The binder covers a largely hydrophobic surface, edged with charged side chains and formed by helices, strands and loops, on a twin-arginine translocation signal domain-containing protein from Faecalibacterium. Every structure and binding outcome described here is computed, and none is measured.

Target sequence: MSTISRRSFLKLAGATAVATAGASMLTGCSWFDNIELVIMGSVDDGKTYNEVFHKTLPRIAVNFVKGNINLALDLAKKYGPEDYRGADVSVDSSYPNSLTFIKDEKTGKESLIIAVKLAMVEVDYEVLVNGKSVSSGKQKFPKGVTKIPEEDALELVKSKLNYPPYDTATLEIDKDYPDNLTVVNGKVTIALLGHKG

Starting sequence of the 87-residue minibinder: LSEESEILLMVFELFQYAIKVVIKILKENPDLEFKSVRIRVEEDHTIFIFYFNPGTIEIIARKNEKGIRLKYRFYKDGKVKEGIVEV

Predicted structure:
């Protein structure tokens, strides 16, 4: 089988690519039949997935995408959630039937599912309210994160903190705390200002 | 998107039209057995060469501001059939 590197094909104008029927049991026209290319994406470390791209393409073209996974990653970044922009996104081989051709027995529709996910890392966090440590734990954030968005920090605190005498609805980010919400060496401080009732 | 992925998406758009040409020819020539396709990407056009037993279909596809144009050549039994498809 004469196969040109798929990565070399994408890098150079004038590239040549070959796709063969090979030893497949498929009949002559089946390679030209339309099937579905579906990209499923996760932003929560594989807890939930959403469809981020769908296109009807000839089987031979879909097979080419399977062999050229960087295109699938680029499509996911373009059409997927904002979280993917500028992030480390990779193929998720743990998703059921990822990278395999499957056929829906009831409809007869054939598809290739490519699952991707946002790379996540575990970060140790500490919550300060008015300078006092009130909570700590571990939370997953996107790999390479350097600063936690304020809204994500507040949502984390709302979901994790049961801290009298503060009303969590009145907690606000301490804008004067140095390096607040900044991830360094797998650790982050979430410094808040609280109003005692 | 990367430049490579933009080129590949354009190639896939052209590929879909090229396959429509091939399907028309296959309907008229049911004896053709598909073997392979070679894709050559040039700066301003893409060449699709579909190899069959017997025969070969060469398609030169070009996309510009005016649209998509495909020129095909079908080689079988020492004969050549040509055509142009505009989209």
């Amino acid at each position: 089988m004469s196969t040109i590197s798929r990565r070399s094909f994408l890098k150079l104008a004038g590239a040549t690519a070959v796709a063969t029927a090979g030893a497949s049991m498929l009949t002559g026209c089946s390679w030209f039949d339309n099937i579905e290319l579906v990209i499923m994406g996760s932003v929560d470390d594989g807890k939930t997935y959403n469809e981020v791209f769908h296109k009807t393409l000839p089987r031979i073209a879909v097979n080419f995408v399977k062999g050229n996974i960087n295109l699938a990653l680029d499509l996911a970044k373009k059409y997927g959630p904002e979280d993917y922009r500028g992030a480390d996104v990779s193929v998720d081989s743990s998703y059921p039937n990822s990278l395999t051709f499957i056929k829906d027995e009831k409809t007869g529709k054939e598809s290739l599912i490519i699952a991707v996910k946002l790379a996540m890392v575990e970060v140790d966090y500490e919550v300060l309210v008015n300078g006092k440590s009130v909570s700590s734990g571990k939370q997953k954030f996107p790999k390479g994160v350097t600063k936690i968005p304020e809204e994500d920090a507040l949502e984390l605190v709302k979901s994790k903190l049961n801290y009298p005498p503060y009303d969590t609805a009145t907690l606000e980010i301490d804008k004067d705390y140095p390096d607040n919400l900044t991830v360094v060496n797998g650790k982050v401080t979430i410094a808040l200002l609280g109003h005692k009732g | 998107l990367s430049e490579e992925s933009e080129i590949l998406l354009m190639v896939f758009e052209l590929f879909q039209y090229a396959i429509k040409v091939v399907i028309k020819i296959l309907k008229e020539n049911p004896d053709l057995e598909f073997k392979s396709v070679r894709i050559r990407v040039e700066e301003d056009h893409t060449i699709f060469i579909f190899y069959f037993n017997p025969g070969t279909i060469e398609i030169i596809a070009r996309k510009n501001e005016k649209g998509i144009r495909l020129k095909y050549r079908f080689y079988k039994d020492g004969k050549v059939k040509e055509g142009i498809v505009e989209v």

The binder meets the target mainly through its first helix and first strand. Each round makes replacements in the parent sequence, the best design up to that point, and is compared with it.

In round 1, E3K+F34P+Y72W yields a binder predicted to grip the target more firmly, and it becomes the parent sequence. In the first strand, F34 lies against target W31, F32 and I60, whereas the smaller proline meets target M25 and W31. The pose shifts, bringing binder I19 to target W31 and letting binder Q16 hydrogen-bond to target N34. Positions 3 and 72 make no steady contact before or after, and the gain cannot be assigned to one replacement.

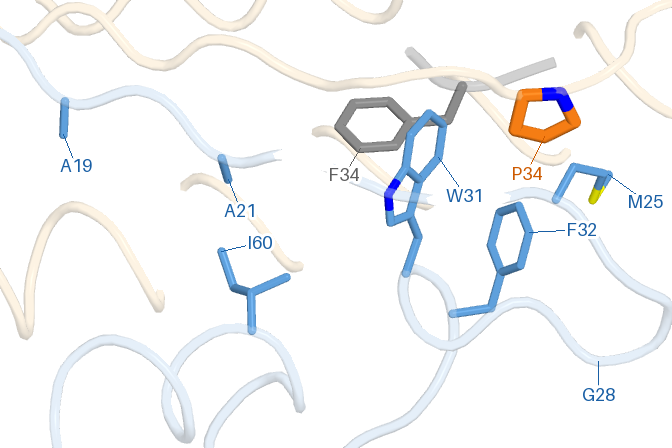
F34P near target M25, W31, F32 and I60, with the old side chain gray, the new one orange and target residues blue. Each close-up shows one of several predicted models, with close polar atoms joined by dashes; the discussion ignores those that don't recur across predictions.

With E4K+L32I+F50R in round 2, the binder is expected to bind far less tightly, and no reliable pose emerges. In the parent sequence, helix residue E4 grazes target K11, loop residue L32 has no steady partner, and F50 in the second strand rests on target W31. Charge repulsion at position 4 and the loss of an aromatic ring at position 50 are both plausible causes.

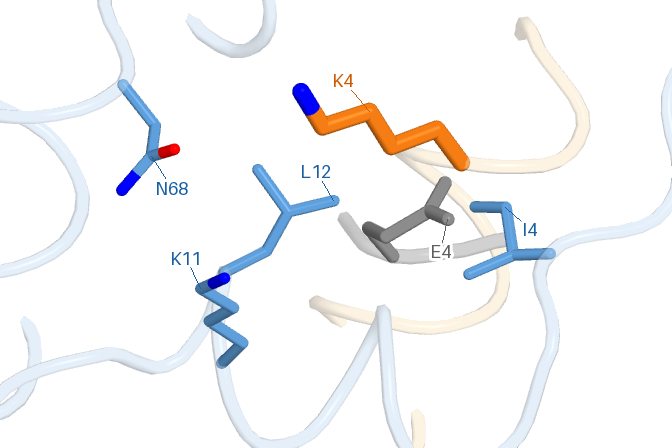
E4K with target I4, K11, L12 and N68.

In round 3, the Q16E+E33D+I39L variant's engagement with the target likely fades. Helix position 16 stays against target P58 but loses its hydrogen bond to target N34. In the first strand, L39 reaches target F64 where isoleucine only brushed target T20 and I60, and position 33 remains out of contact. The pose shifts and binder L8 leaves target F64, so either local losses or the rearrangement could be responsible.

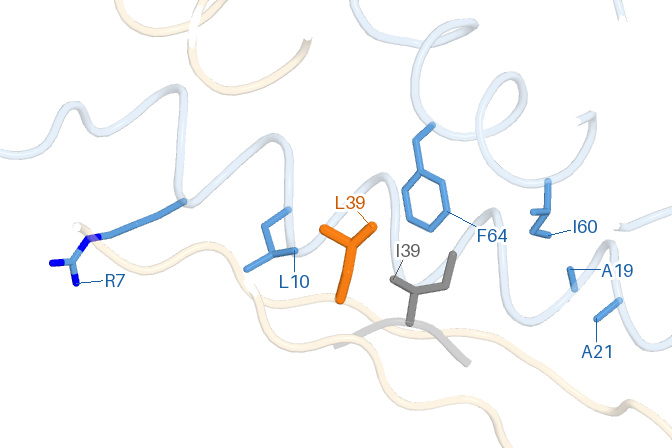
I39L with target A19, A21, I60 and F64.

Carrying L8R+Q16E+E43P in round 4, the binder is probably far stronger than the parent sequence, and all three replacements are carried forward. In the first helix, L8 gives up its contact with target F64, and the arginine lies along target F9 and N70 and forms a salt bridge with target D74. In the shifted pose, E16 pairs with target K55 and touches target L57, while loop position 43 still has no steady partner. Arginine appears well suited here because its long chain can cover nonpolar surface while its charged tip reaches a carboxylate.

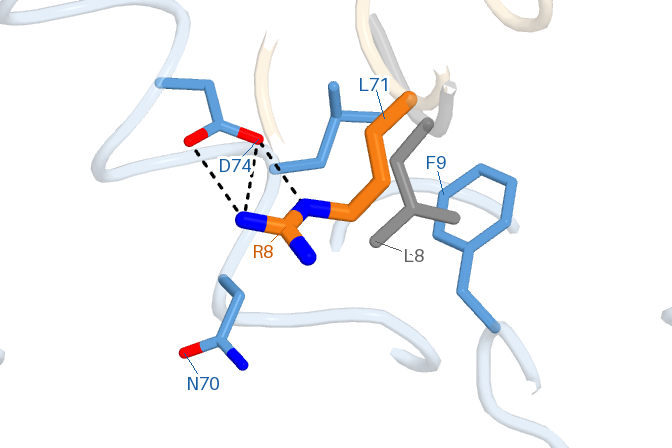
L8R with target F9, N70, L71 and D74, the old binder overlaid on the new pose.

Carrying R8L+E16Q+P34F in round 5, the binder forms a predicted interaction far weaker than that of the parent sequence. Both salt bridges disappear as the pose shifts, leaving L8 against target L71 and Q16 against target P58. F34 spreads over target A21, W31, F32 and I60, but this added hydrophobic contact apparently does not compensate.

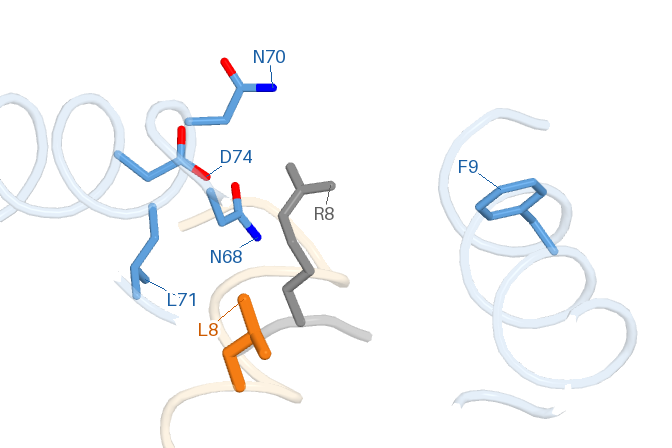
R8L with target F9, N70, L71 and D74.

In round 6, L1K+F15M+E42D yields a binder predicted to grip about as firmly, so the parent sequence stays. The N-terminal residue loses contact with target K77 and K78, and strand position 42 no longer grazes target T16. In the helix, M15 keeps target F64 but not I60 or A61, which phenylalanine also covers. A flexible hydrophobic side chain seems sufficient at this position.

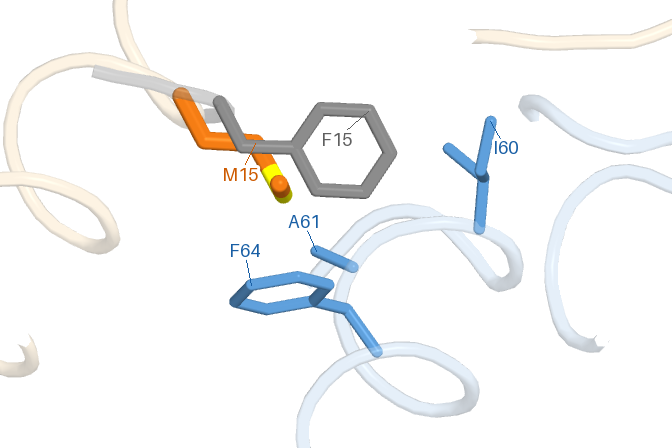
F15M with target I60, A61 and F64.

With I7K+F15L+E33D in round 7, the binder is expected to bind about as tightly. Like methionine, L15 retains only target F64. Helix position 7 lets go of target L12, and position 33 again touches nothing steadily. The contact made by binder I7 therefore looks dispensable.

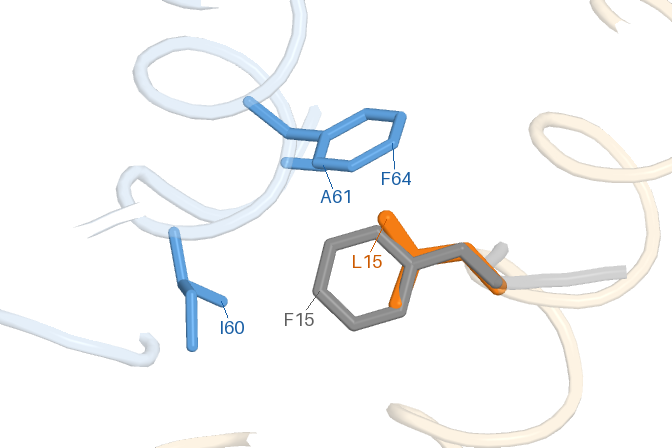
F15L with target I60, A61 and F64.

In round 8, the L1F+F12H+V37L variant's engagement likely weakens. In the parent sequence, helix residue F12 sits among target L57, A61, F64, V65 and L71. The variant adopts a different pose, with H12 against target L75 and hydrogen-bonded to target K78. Strand position 37 moves from target I60 to F64 and N68, and F1 has no steady contact. A polar imidazole may fit the hydrophobic pocket poorly, although its effect is not isolated.

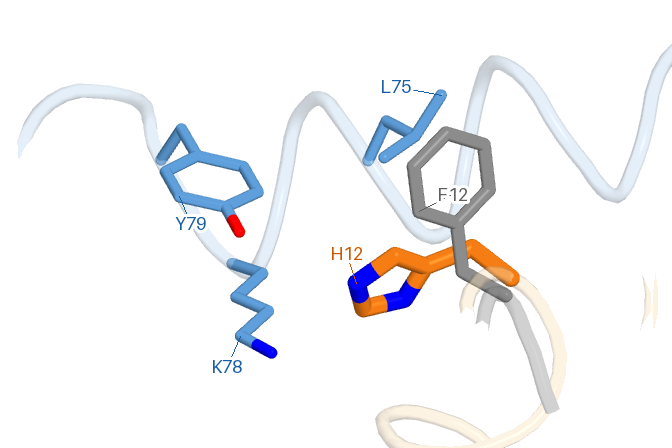
F12H with target L75, K78 and Y79, the old binder overlaid on the new pose.

Carrying E16Q+P34F+W72Y in round 9, the binder is probably no different in strength from the parent sequence. Q16 hydrogen-bonds to target K55 in place of the salt bridge, F34 covers target A19, W31, F32 and I60, and position 72 stays out of contact. Round 5 shares E16Q+P34F but also removes binder R8, so the comparison points to that arginine as the main difference.

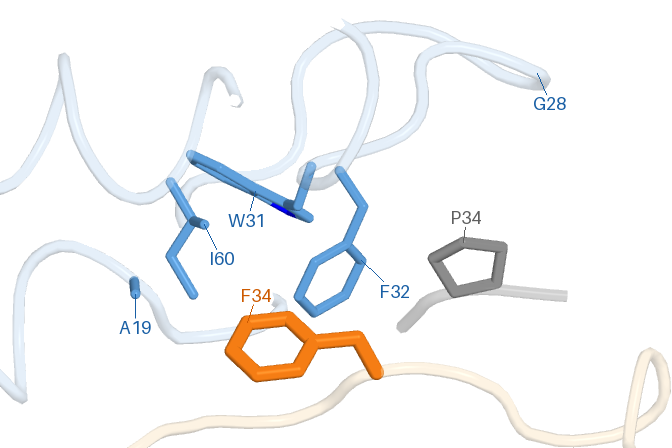
P34F with target A19, W31, F32 and I60.

Carrying E16Q+R38Y+F52V in round 10, the binder forms an interaction predicted to roughly match that of the parent sequence. Q16 again hydrogen-bonds to target K55 and touches target L57. In the first strand, tyrosine rests on target V18 as arginine does, and in the second, V52 no longer reaches target W31. Neither the charge at position 16 nor the ring at position 52 appears necessary.

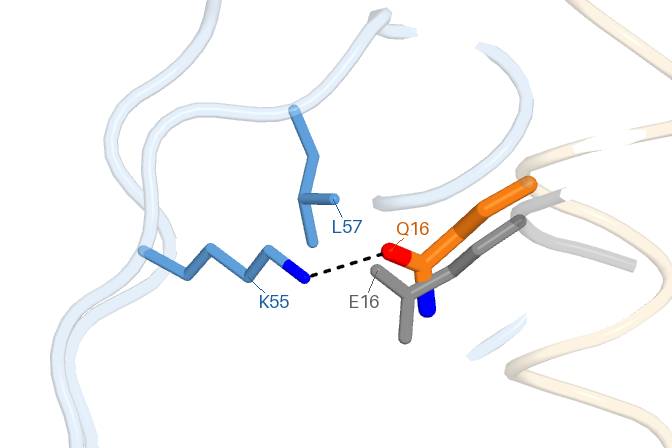
E16Q with target K55 and L57.

In round 11, I7V+F15A+F50T yields a binder predicted to grip far less firmly, in a different pose. The smaller side chains all lose their partners: target L12 for position 7, target I60, A61 and F64 for position 15, and target W31 for position 50. Since round 7 tolerates losing the first of these, the missing hydrophobic bulk at position 15 or 50 is the likelier cause.

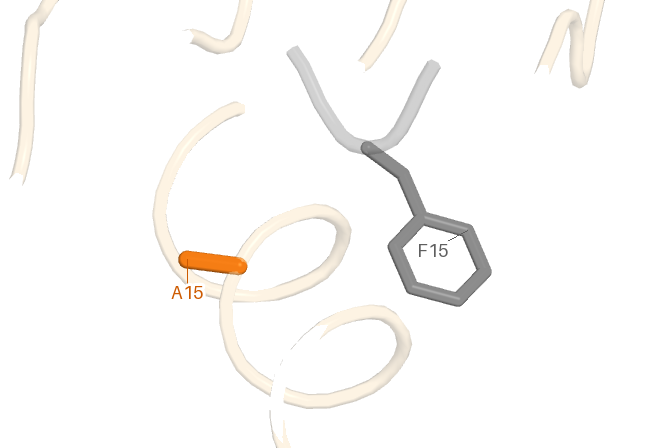
F15A, with the old binder overlaid on the new pose and no target residue near enough to draw.

With S5T+V22I+I39V in round 12, the binder is expected to bind about as tightly. In the helix, T5 preserves the hydroxyl group and its hydrogen bond to target D74, and I22 still meets target F32. In the strand, V39 keeps target F64 while losing target A19. These conservative replacements retain the chemistry of each site, which plausibly explains their neutrality.

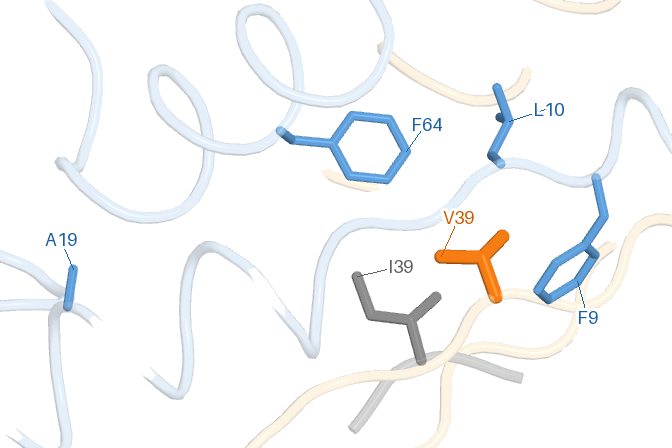
I39V with target F9, L10, A19 and F64.

In round 13, the F15Y+K35H+R38K variant's engagement likely remains steady. Y15 keeps an aromatic ring against target I60 and F64, though it loses target A61. In the first strand, position 35 only skims target A23 and W31 with either side chain, and K38 gives up target V18 at no evident cost.

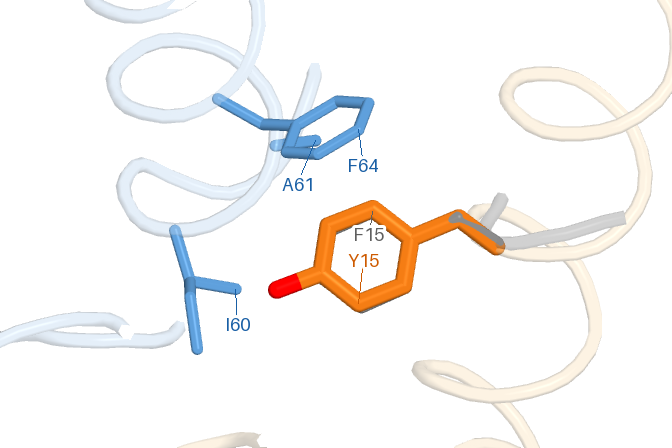
F15Y with target I60, A61 and F64.

Carrying L9I+R40E+F74M in round 14, the binder is probably about as strong as the parent sequence. In the helix, I9 keeps target D74 and K78 but loses target L71 and L75. Strand position 40 releases target T16 as its charge reverses, and binder position 74, in the fourth strand, remains out of contact. The lost contacts seem to contribute little.

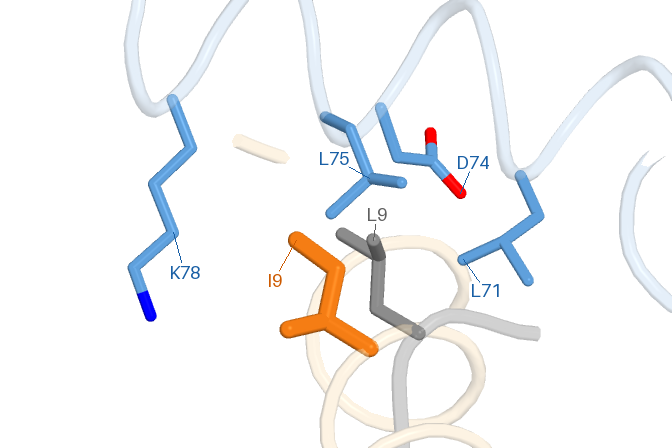
L9I with target L71, D74, L75 and K78.

Carrying E16T+L26M+F52I in round 15, the binder forms a predicted interaction comparable to that of the parent sequence. T16 makes no bond to target K55 and only grazes target L57, which suggests that even a hydrogen bond is optional here. Helix residue M26 takes over leucine's contact with target F32, and position 52 again loses target W31 without apparent penalty.

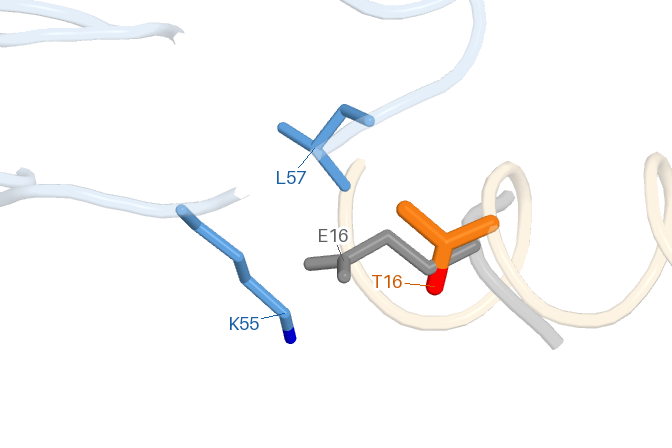
E16T with target K55 and L57.

In round 16, R8I+I23F+V37L yields a binder predicted to grip far less firmly, and its position on the target is uncertain. Isoleucine cannot reproduce the salt bridge from binder R8 to target D74. Larger side chains also replace helix residue I23, which touches target F32, and strand residue V37, which touches target I60. The lost charge pair fits round 5, but crowding could contribute as well.

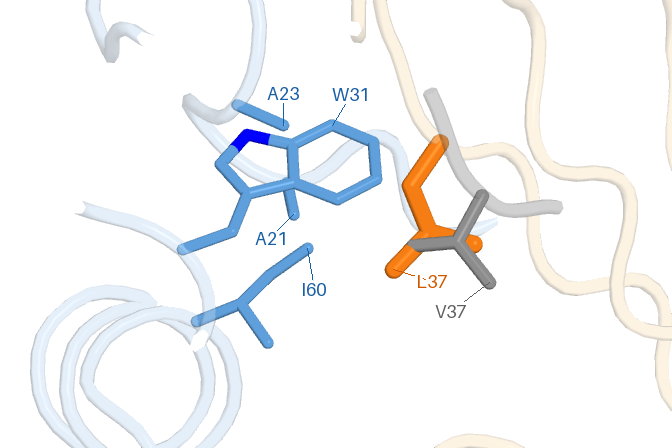
V37L with target A21, A23, W31 and I60.

With F15M+I19V+F50K in round 17, the binder is expected to bind far less tightly, and its pose changes. M15 touches target A61 and F64. Further along the helix, V19 keeps target P58 and I60 but loses F32 and A61, while K50 leaves target W31. Because round 6 tolerates F15M, suspicion falls on the shortened side chain at position 19 or the charge at position 50.

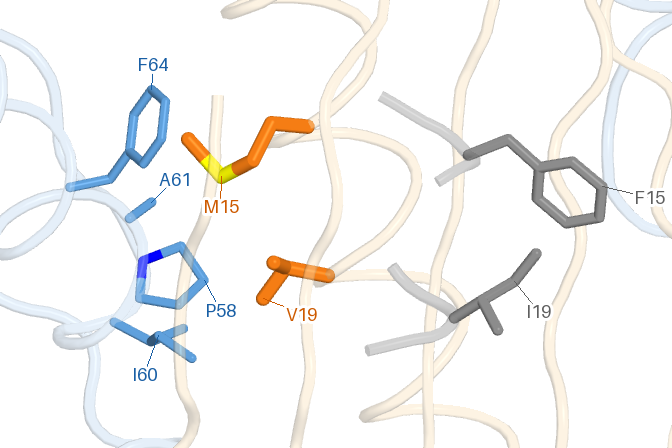
I19V+F15M with target P58, I60, A61 and F64, the old binder overlaid on the new pose.

In round 18, the L1K+R8P+E16K variant's engagement likely drops sharply. P8 meets target L71 and L75 instead of pairing with target D74, and neither new lysine makes steady contact. The pose shifts and binder S5 also loses its hydrogen bond to target D74. Round 6 tolerates L1K, so likelier causes are the missing arginine, distortion of the helix by proline, and repulsion between binder K16 and target K55.

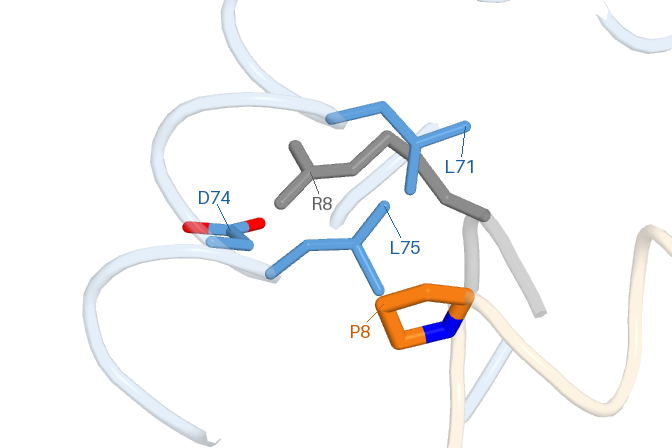
R8P with target L71, D74 and L75, the old binder overlaid on the new pose.

The best design overall comes from round 4 and carries E3K+L8R+Q16E+F34P+E43P+Y72W. It is predicted to bind far more strongly than the starting design, with a confidently modelled interface.

Final sequence: LSKESEIRLMVFELFEYAIKVVIKILKENPDLEPKSVRIRVEPDHTIFIFYFNPGTIEIIARKNEKGIRLKWRFYKDGKVKEGIVEV

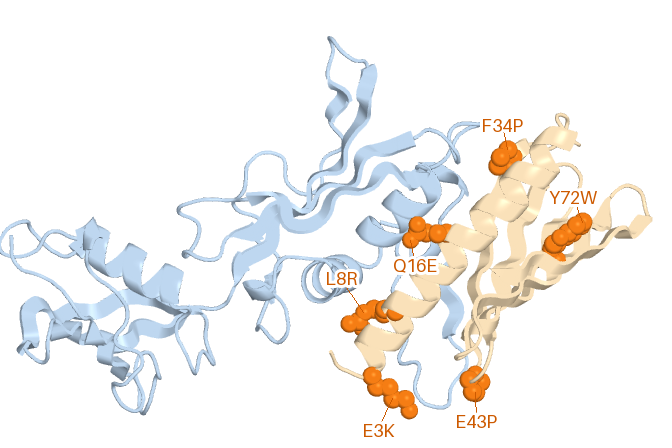
The whole final complex, with the target pale blue, the binder pale orange and side chains that differ from the start as orange spheres.

The predictions favor a hydrophobic helix face anchored by a salt bridge to target D74. The best-supported choice is arginine at binder position 8, since every variant that removes it is predicted to bind far more weakly. Nearby, serine or threonine at binder position 5 hydrogen-bonds to the same aspartate. The favored hydrophobic face has phenylalanine at position 12 among target L57, A61, F64, V65 and L71, a large side chain (F, Y, L or M) at position 15 against target F64, and isoleucine at position 19 between target F32 and I60. Aliphatic residues at binder positions 22, 23 and 26 cover target F32. From the strands, binder V37 meets target I60 and binder F50 meets target W31.

Binder position 16 accepts glutamate, glutamine or threonine, position 34 accepts proline or phenylalanine, and the contacts of positions 1, 7, 38, 40 and 52 appear dispensable. Besides losing R8, the changes to avoid in the binder are histidine at 12, alanine at 15, lysine at 16, valine at 19, phenylalanine at 23, leucine at 37 and polar or charged residues at 50. Each of these appears only alongside other replacements, so its individual cost remains an inference.